# Designing a minibinder for a bacterial integrase DNA-binding domain-containing protein

Target sequence: MPRTVAPLTDTEIRKSKKQRLFDGGGLMLERLPSGARIWRLRYIRPSGARNRISLGAYPEVSLANARKRRDEVRALLRKGLELRRSSSPAVDGSE

Starting binder sequence: QDEFSEREILALVQIAFALGGRDKSGSPASFLRFAKEMVKDDFPFSPRDKRRFARLFAREARRKGFSPRVVRRLARAIRAQ

The two are predicted to dock like this:
Amino acid sequence: MPRTVAPLTDTEIRKSKKQRLFDGGGLMLERLPSGARIWRLRYIRPSGARNRISLGAYPEVSLANARKRRDEVRALLRKGLELRRSSSPAVDGSE
Amino acid sequence: QDEFSEREILALVQIAFALGGRDKSGSPASFLRFAKEMVKDDFPFSPRDKRRFARLFAREARRKGFSPRVVRRLARAIRAQ
């Protein structure tokens, strides 16, 4: 069953008063009590715990640039975490 | 309380530098901003993980050519969060 989120549009971002808007791939735009709007990437740690990374503020970081940052950060997370899996089986799996 | 592995911390350090590098100023402050957000605002590290993050961040800053004095200042700023 697919779990996709409809992509955000610039119009939706400009008009919405929602506290959180979601673009997919873990990208969200969060409105703080101050009124500032912050791009964040949500992801799942290897432990299973949820974490988030700030990507910069809207509108200084546009929707297009937030998407680029999301994709770059996701690639870095995948690369950094995948190296652990490939390096350990011979040591731990000897039994 | 959920400890971070060294590999996770290294990935987060690399992410902080990647995000800070998109700031056209290229100053040490741009890289420090994202590091501070990770340590304080994004997911509060334990004091131990904060020190480990600061150490690994400093190591990466040295690899990128920052002077030892600047590196020490950056690491101290992270630990102060």

However plausible they look, all structures and binding effects here are computed predictions, not measurements.

## The N-terminal loop and helix 1

Q: Binder D2, in the N-terminal loop, hydrogen-bonds to target S47, and R7, in helix 1, rests on target G80. What's the binding verdict on the mutations D2E+R7E?

A: Indifferent: no real change is predicted. E2 keeps its hydrogen bond and adds a salt bridge to target R45, while E7 lies against target R84. The starting design remains the current lead.

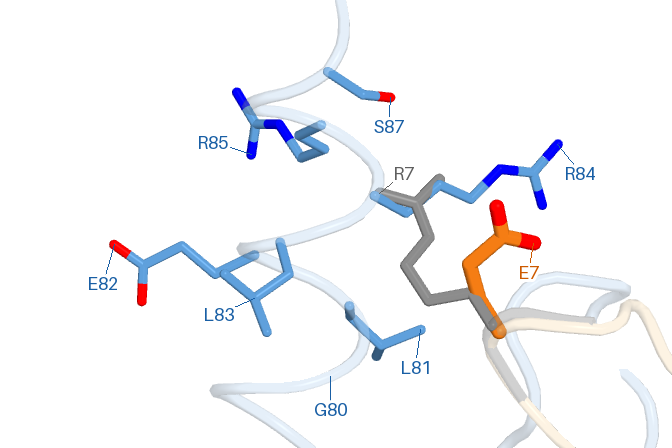
Binder R7E near target G80, L81 and R84, with the old side chain gray, the new one orange and target residues blue. Throughout, dashed lines are the polar contacts of just the one model drawn; a bond that most other predictions lack is treated as absent in the text.

Q: Binder E8, in helix 1, forms a salt bridge with target R45 and contacts P46 and L81. Binder loop residue F43 lies on target N51. Does E8A+F43Y impair binding?

A: No; predicted binding is left intact, and the current lead stays. The pose shifts, A8 loses the salt bridge, and Y43 makes backbone hydrogen bonds with target R45 and N51. These may compensate for the loss.

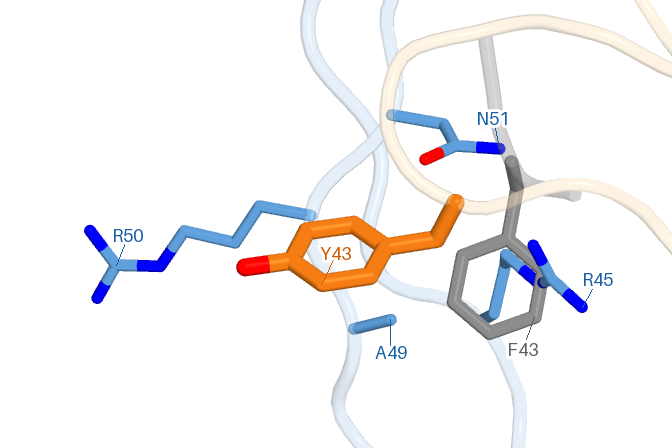
F43Y near target R45, A49 and N51, with the old binder laid onto the new pose.

Q: Binder F4 leans on target R45, the salt-bridge partner of binder E8. How would you characterise the impact of F4P+E8P on the bound state?

A: The modelled bound state is greatly destabilised. The binder shifts, and both of these R45 contacts disappear. Proline lacks a backbone NH, so P8 may also distort helix 1.

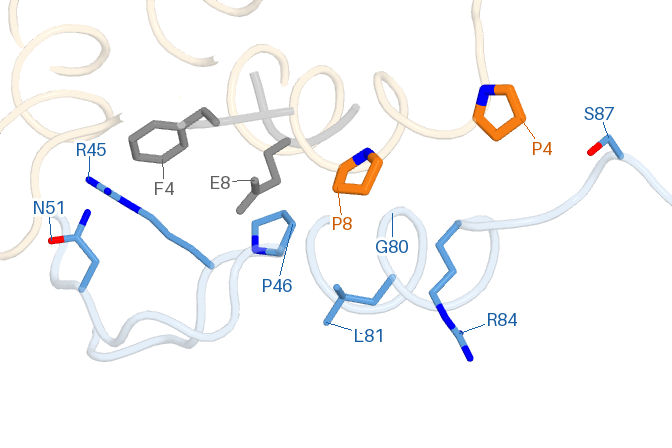
F4P+E8P near target R45, P46 and L81.

Q: In helix 1, binder I15 nestles among target I53, V73, L76 and L77, and binder L19 meets target L55, R69 and V73. Would I15E+L19N likely compromise the binder's hold?

A: Yes, severely, according to the prediction. The candidate finds no reliable placement. Burying charged and polar groups in this largely hydrophobic patch probably costs them their water without providing suitable partners.

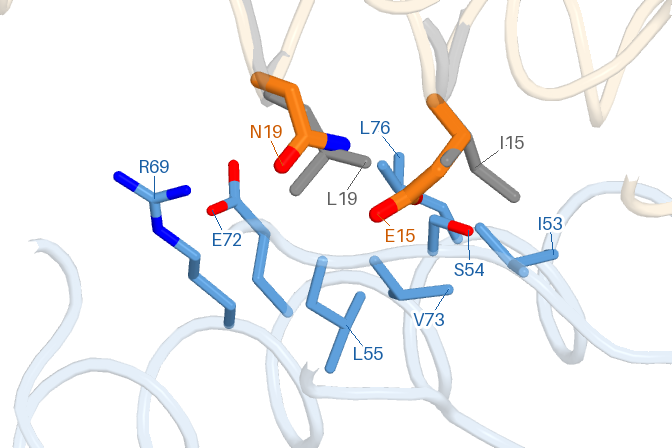
I15E+L19N laid onto the earlier pose, near target I53, L55, V73 and L76.

Q: Binder E3 makes a backbone hydrogen bond with target R45, which binder F4 also touches. What's the verdict on E3A+F4I?

A: Indifferent: predicted binding hardly changes, and the current lead stands. A3 has no lasting contact and I4 only grazes target R45, which binder F43 now touches. Neither original side chain seems essential.

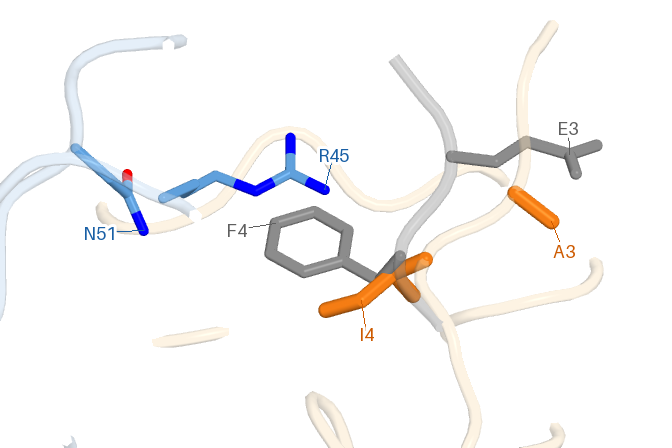
E3A+F4I near target R45 and N51.

Q: In helix 1, binder L12 contacts target I53. Binder R22 pairs with target E72 but lies against the similarly charged R69. Does L12E+R22L impair binding?

A: Yes, predicted binding is badly impaired, and the pose becomes uncertain. Leucine removes the repulsion but cannot form the salt bridge, while E12 brings charge toward a hydrophobic residue. Either mutation could be responsible.

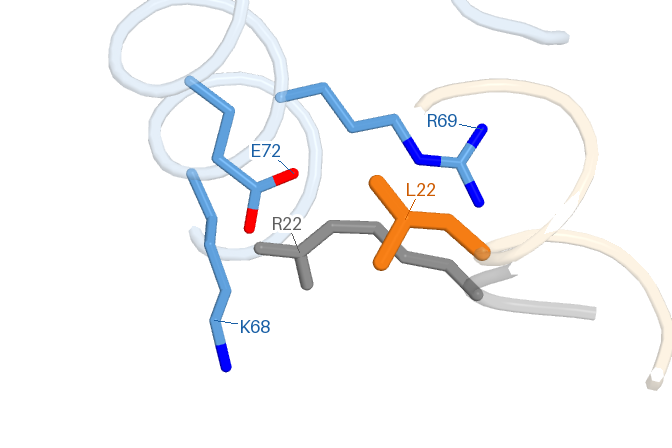
R22L near target K68, R69 and E72.

Q: Binder D2 hydrogen-bonds to target S47, and A11, in helix 1, sits against target G80. How does D2T+A11V affect the bound state?

A: The bound state is predicted to be stabilised, and this candidate becomes the current lead, carrying both mutations forward. T2 makes a backbone hydrogen bond with target R45, and V11 reaches target L77 as well as G80. Binder E37 also gains a hydrogen bond to target S54. Valine plausibly fills space that alanine left empty, although the two mutations cannot be credited separately.

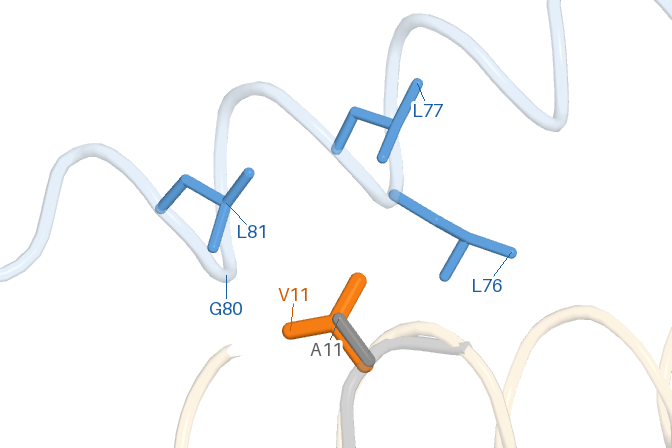
A11V near target L76, L77, G80 and L81.

## The hydrophobic patch and its charged borders

Q: In the current lead, binder L12 only brushes target Y43 and I53, and binder loop residue D41 brushes target R52. Would L12M+D41L compromise the hold?

A: Unlikely; the predicted hold stays about the same, and neither mutation is kept. M12 skims target Y43 and L41 skims target R40. Methionine preserves the hydrophobic character of position 12, which may explain the tolerance.

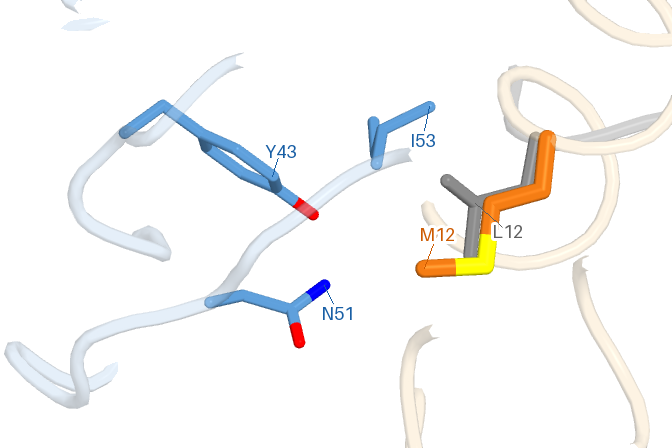
L12M near target Y43, N51 and I53.

Q: Binder E3 has its backbone hydrogen bond with target R45, and binder L19 fits against target L55, R69 and V73. What's the verdict on E3V+L19F?

A: Unfavorable: much weaker predicted binding. Both positions keep their partners, but binder I15 loses target I53, and binder R22 no longer lies against target R69. Since position 3 accepted alanine earlier, the likelier cause is the bulky F19 ring pushing its neighbours away from the target.

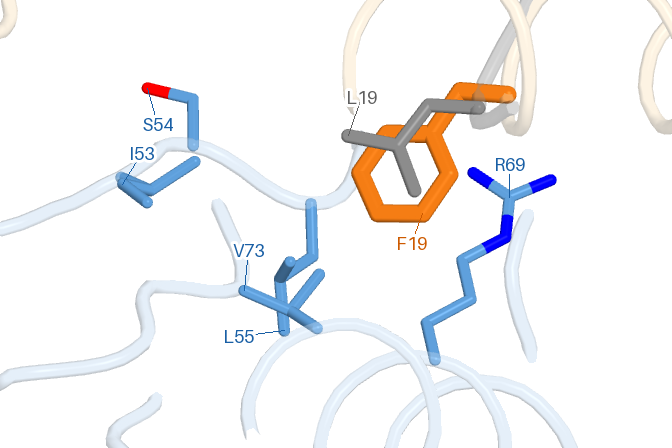
L19F near target I53, L55, R69 and V73.

Q: Binder E8 engages target R45 and L81. Binder loop residue D42 forms a salt bridge with target R40, touches R52 and hydrogen-bonds to S54. Does E8L+D42S impair binding?

A: Yes, binding is predicted to be impaired. L8 touches target R45 without balancing its charge, and S42 scarcely reaches target R52. Removing acids from opposite this arginine-rich surface is a plausible cause.

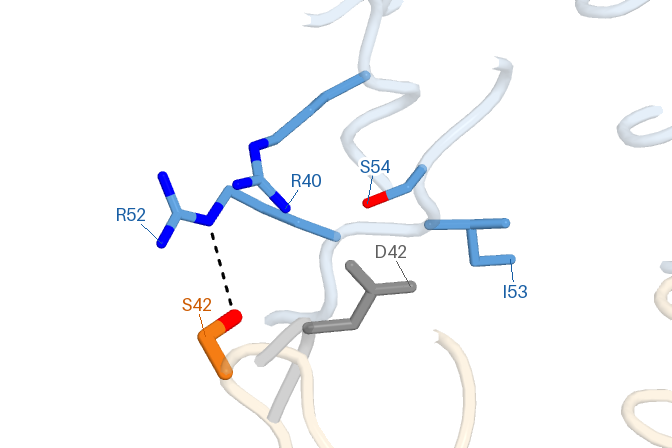
D42S near target R40, R52 and S54.

Q: Binder F4 and E8 both meet target R45, and E8 also contacts target L81. How would you characterise the impact of F4Y+E8D?

A: The computed bound state is strongly destabilised. Y4 stays on target R45, but D8 pairs with target R84 instead, and binder T2 loses its hydrogen bond. Aspartate is one carbon shorter than glutamate and less suited to helices, so matching the charge may not be enough.

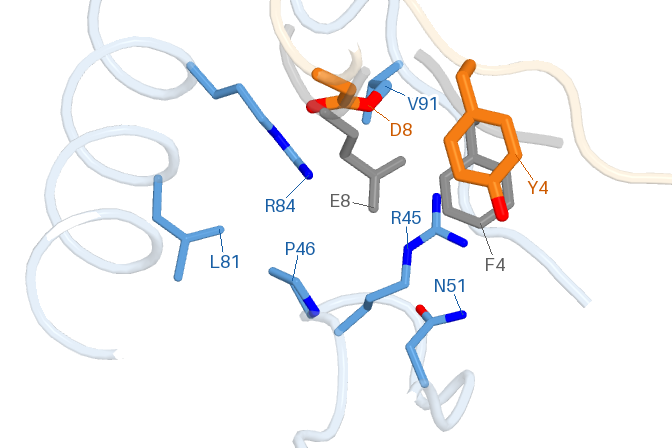
F4Y+E8D near target R45, L81 and R84.

Q: Binder D42 contacts target R40, R52 and S54, while binder F43 rests on target N51. Would D42F+F43N compromise the hold?

A: Unlikely; the modelled hold is about the same, and the current lead is unchanged. F42 makes only glancing contact with target N51 and R52, and N43 makes none that lasts. The contacts don't explain this tolerance, but it casts suspicion on E8L in the earlier E8L+D42S candidate.

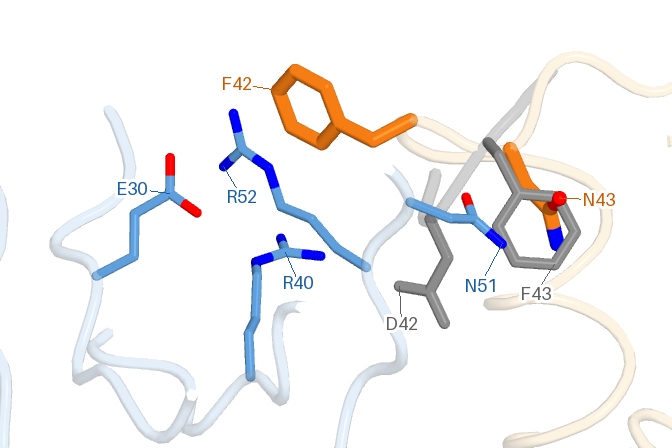
D42F+F43N near target R40, N51 and R52, with the old binder laid onto the new pose.

Q: Binder E8 meets target R45 and L81, and binder R22 touches target R69 while pairing with E72. What's the verdict on E8I+R22K?

A: Unfavorable: weaker binding is expected. K22 preserves the packing and the salt bridge. I8 makes no stable contact, and binder T2 and E3 lose their backbone hydrogen bonds with target R45, which points toward position 8 as the cause.

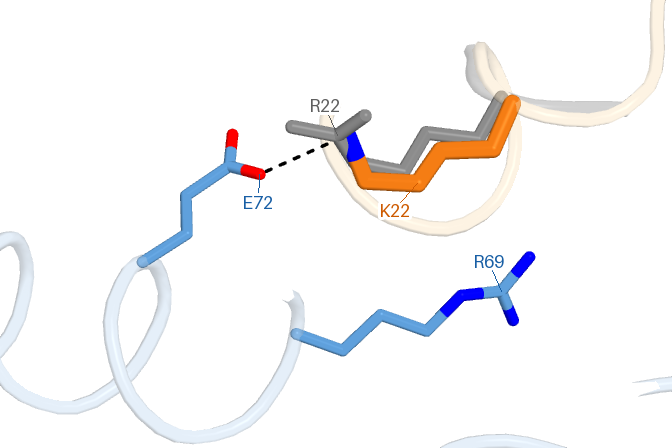
R22K near target R69 and E72.

## Around target R45 and the neighbouring surface

Q: Binder E8 pairs with target R45, and F34, in helix 2, lies on target L55. Does E8D+F34L impair binding?

A: Yes, the predicted loss is large. D8 keeps the salt bridge and adds hydrogen bonds to target S47, but the pose shifts. Binder L34 and L19 both lose target L55, and binder I15 loses target L77. The new polar contacts apparently cannot make up for the lost hydrophobic packing.

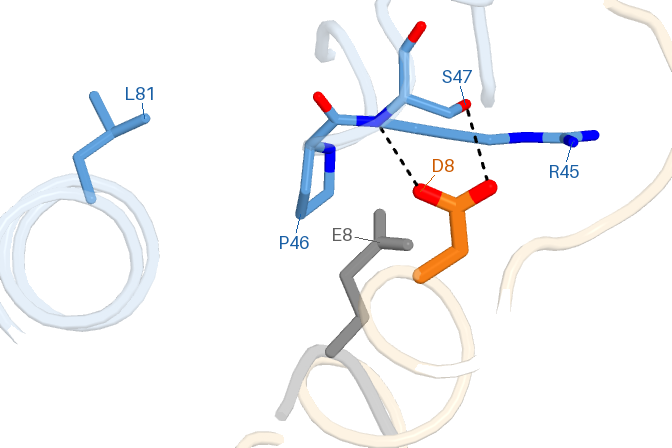
E8D near target R45, P46, S47 and L81.

Q: In the current lead, binder R7 lightly touches target G80, L83 and R84, while binder E8 contacts target R45 and L81. What does R7W+E8Q do to the bound state?

A: It is greatly destabilised in the prediction, with no dependable pose. Glutamine has glutamate's length but not its charge, and tryptophan may be too bulky here. Their separate effects are unknown.

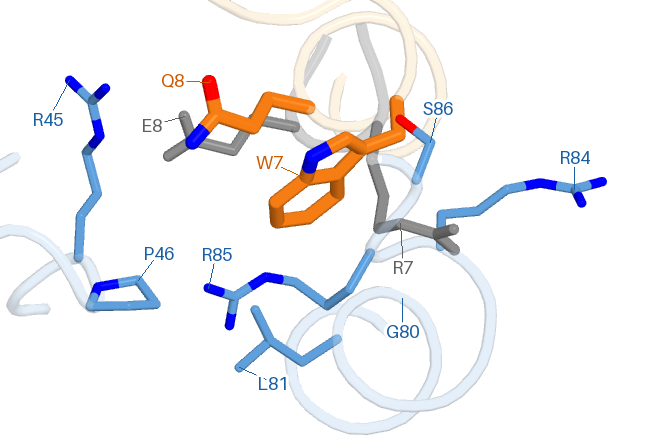
R7W+E8Q near target R45, G80, L81 and R84.

Q: Binder E8 pairs with target R45, and one helical turn away binder L12 skirts target Y43 and I53. Would E8R+L12R compromise the hold?

A: Yes, the predicted hold is far weaker, and the binder cannot be placed with confidence. R8 probably repels target R45, while R12 brings charge to the edge of the hydrophobic patch.

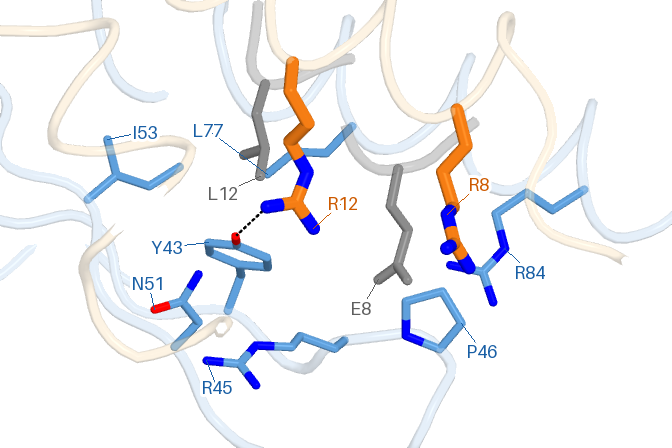
E8R+L12R near target Y43, R45 and I53.

Q: At the binder's N-terminus, Q1 grazes target S47 and T2 makes a backbone hydrogen bond with target R45. What's the verdict on Q1G+T2Q?

A: Indifferent: no real change is computed, so the current lead stays. G1 has no persistent contact and Q2 only brushes target R45. That T2 is replaceable hints that A11V mattered more in the earlier gain.

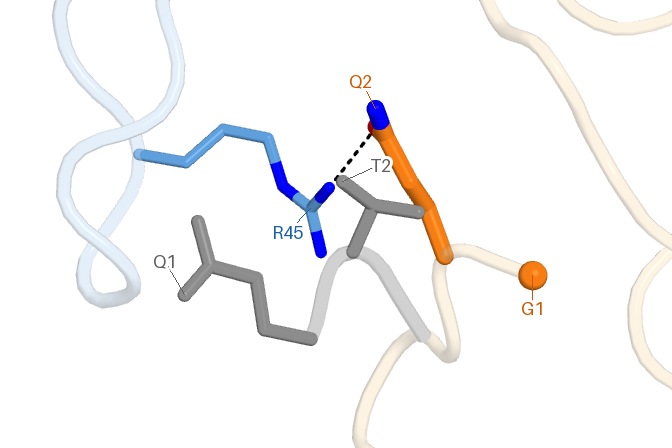
Q1G+T2Q near target R45.

## The binder loop beside the target's strands

Q: Binder E8 contacts target R45 and L81, and binder D42 contacts target R40, R52 and S54. Does E8Q+D42P impair binding?

A: Yes, modelled binding is impaired. Q8 retains only target L81, and P42 lies on target N51. Binder E3 takes over the salt bridge to target R45, but the backbone hydrogen bonds there vanish and binder V11 loses target L77. A salt bridge from the loop may not position helix 1 as well.

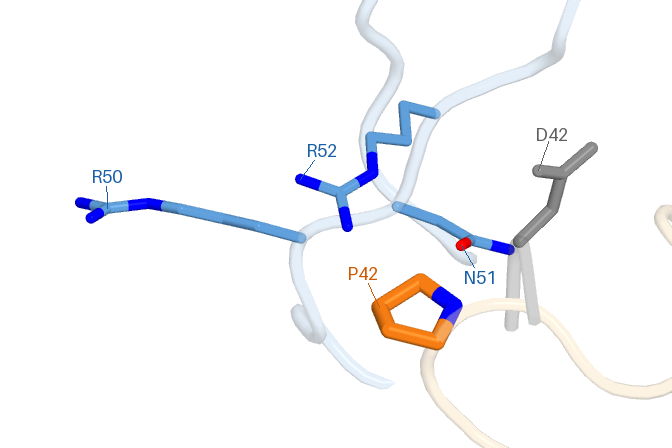
D42P near target R50, N51 and R52, with the old binder laid onto the new pose.

Q: Binder D23, in helix 1, has no regular target contact, and binder F43 rests on target N51. How would you characterise the impact of D23E+F43P?

A: The bound state is predicted to be stabilised, and this candidate becomes the current lead. The longer E23 reaches target R69 to form a salt bridge. P43 only skims target R50 and N51, but binder D41 now pairs with target R40 and hydrogen-bonds to the S54 backbone. Proline may help set the loop's shape, though either mutation could account for the gain.

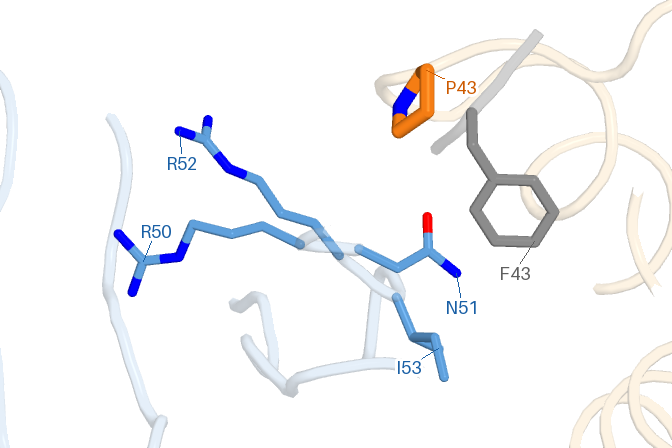
F43P near target R50, N51, R52 and I53.

## What this target wants from a binder

The best design overall carries D2T+A11V+D23E+F43P, and is predicted to bind better than the start through a confidently modelled interface.

Final binder sequence: QTEFSEREILVLVQIAFALGGREKSGSPASFLRFAKEMVKDDPPFSPRDKRRFARLFAREARRKGFSPRVVRRLARAIRAQ

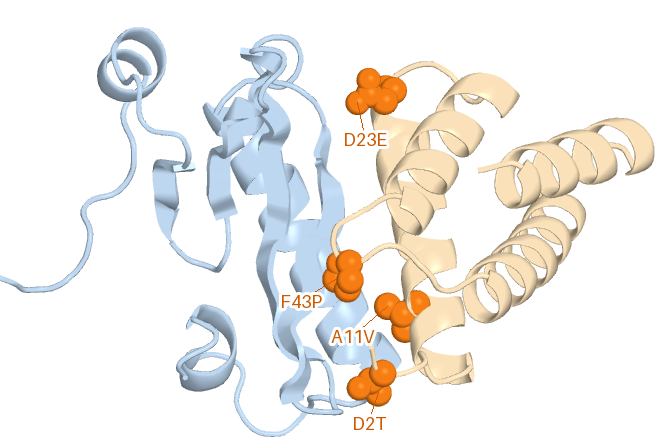
The whole final complex, with the target pale blue, the binder pale orange and side chains that differ from the start as orange spheres.

The predictions favor a closely fitted hydrophobic face. Binder V11, L12, I15 and L19, together with F34 from helix 2, cover target I53, L55, V73, L76 and L77. Aliphatic side chains suit the helix 1 positions, with methionine tolerated at 12.

Around that face, they favor complementary charges: binder E8 against target R45, E23 against target R69, a basic residue at 22 against target E72, and the acidic loop residues D41 and D42 against target R40 and R52. Every candidate that replaced E8 fared worse except E8A+F43Y, so glutamate is the safest choice there. Binder positions 1 to 4 and 41 to 43 are more forgiving, and the best design has proline at 43.

Because the mutations came in pairs, individual preferences remain inferences. The predictions argue against charge at binder positions 12 and 15, a polar or aromatic residue at 19, a smaller side chain at 34, and proline, aspartate or arginine at 8.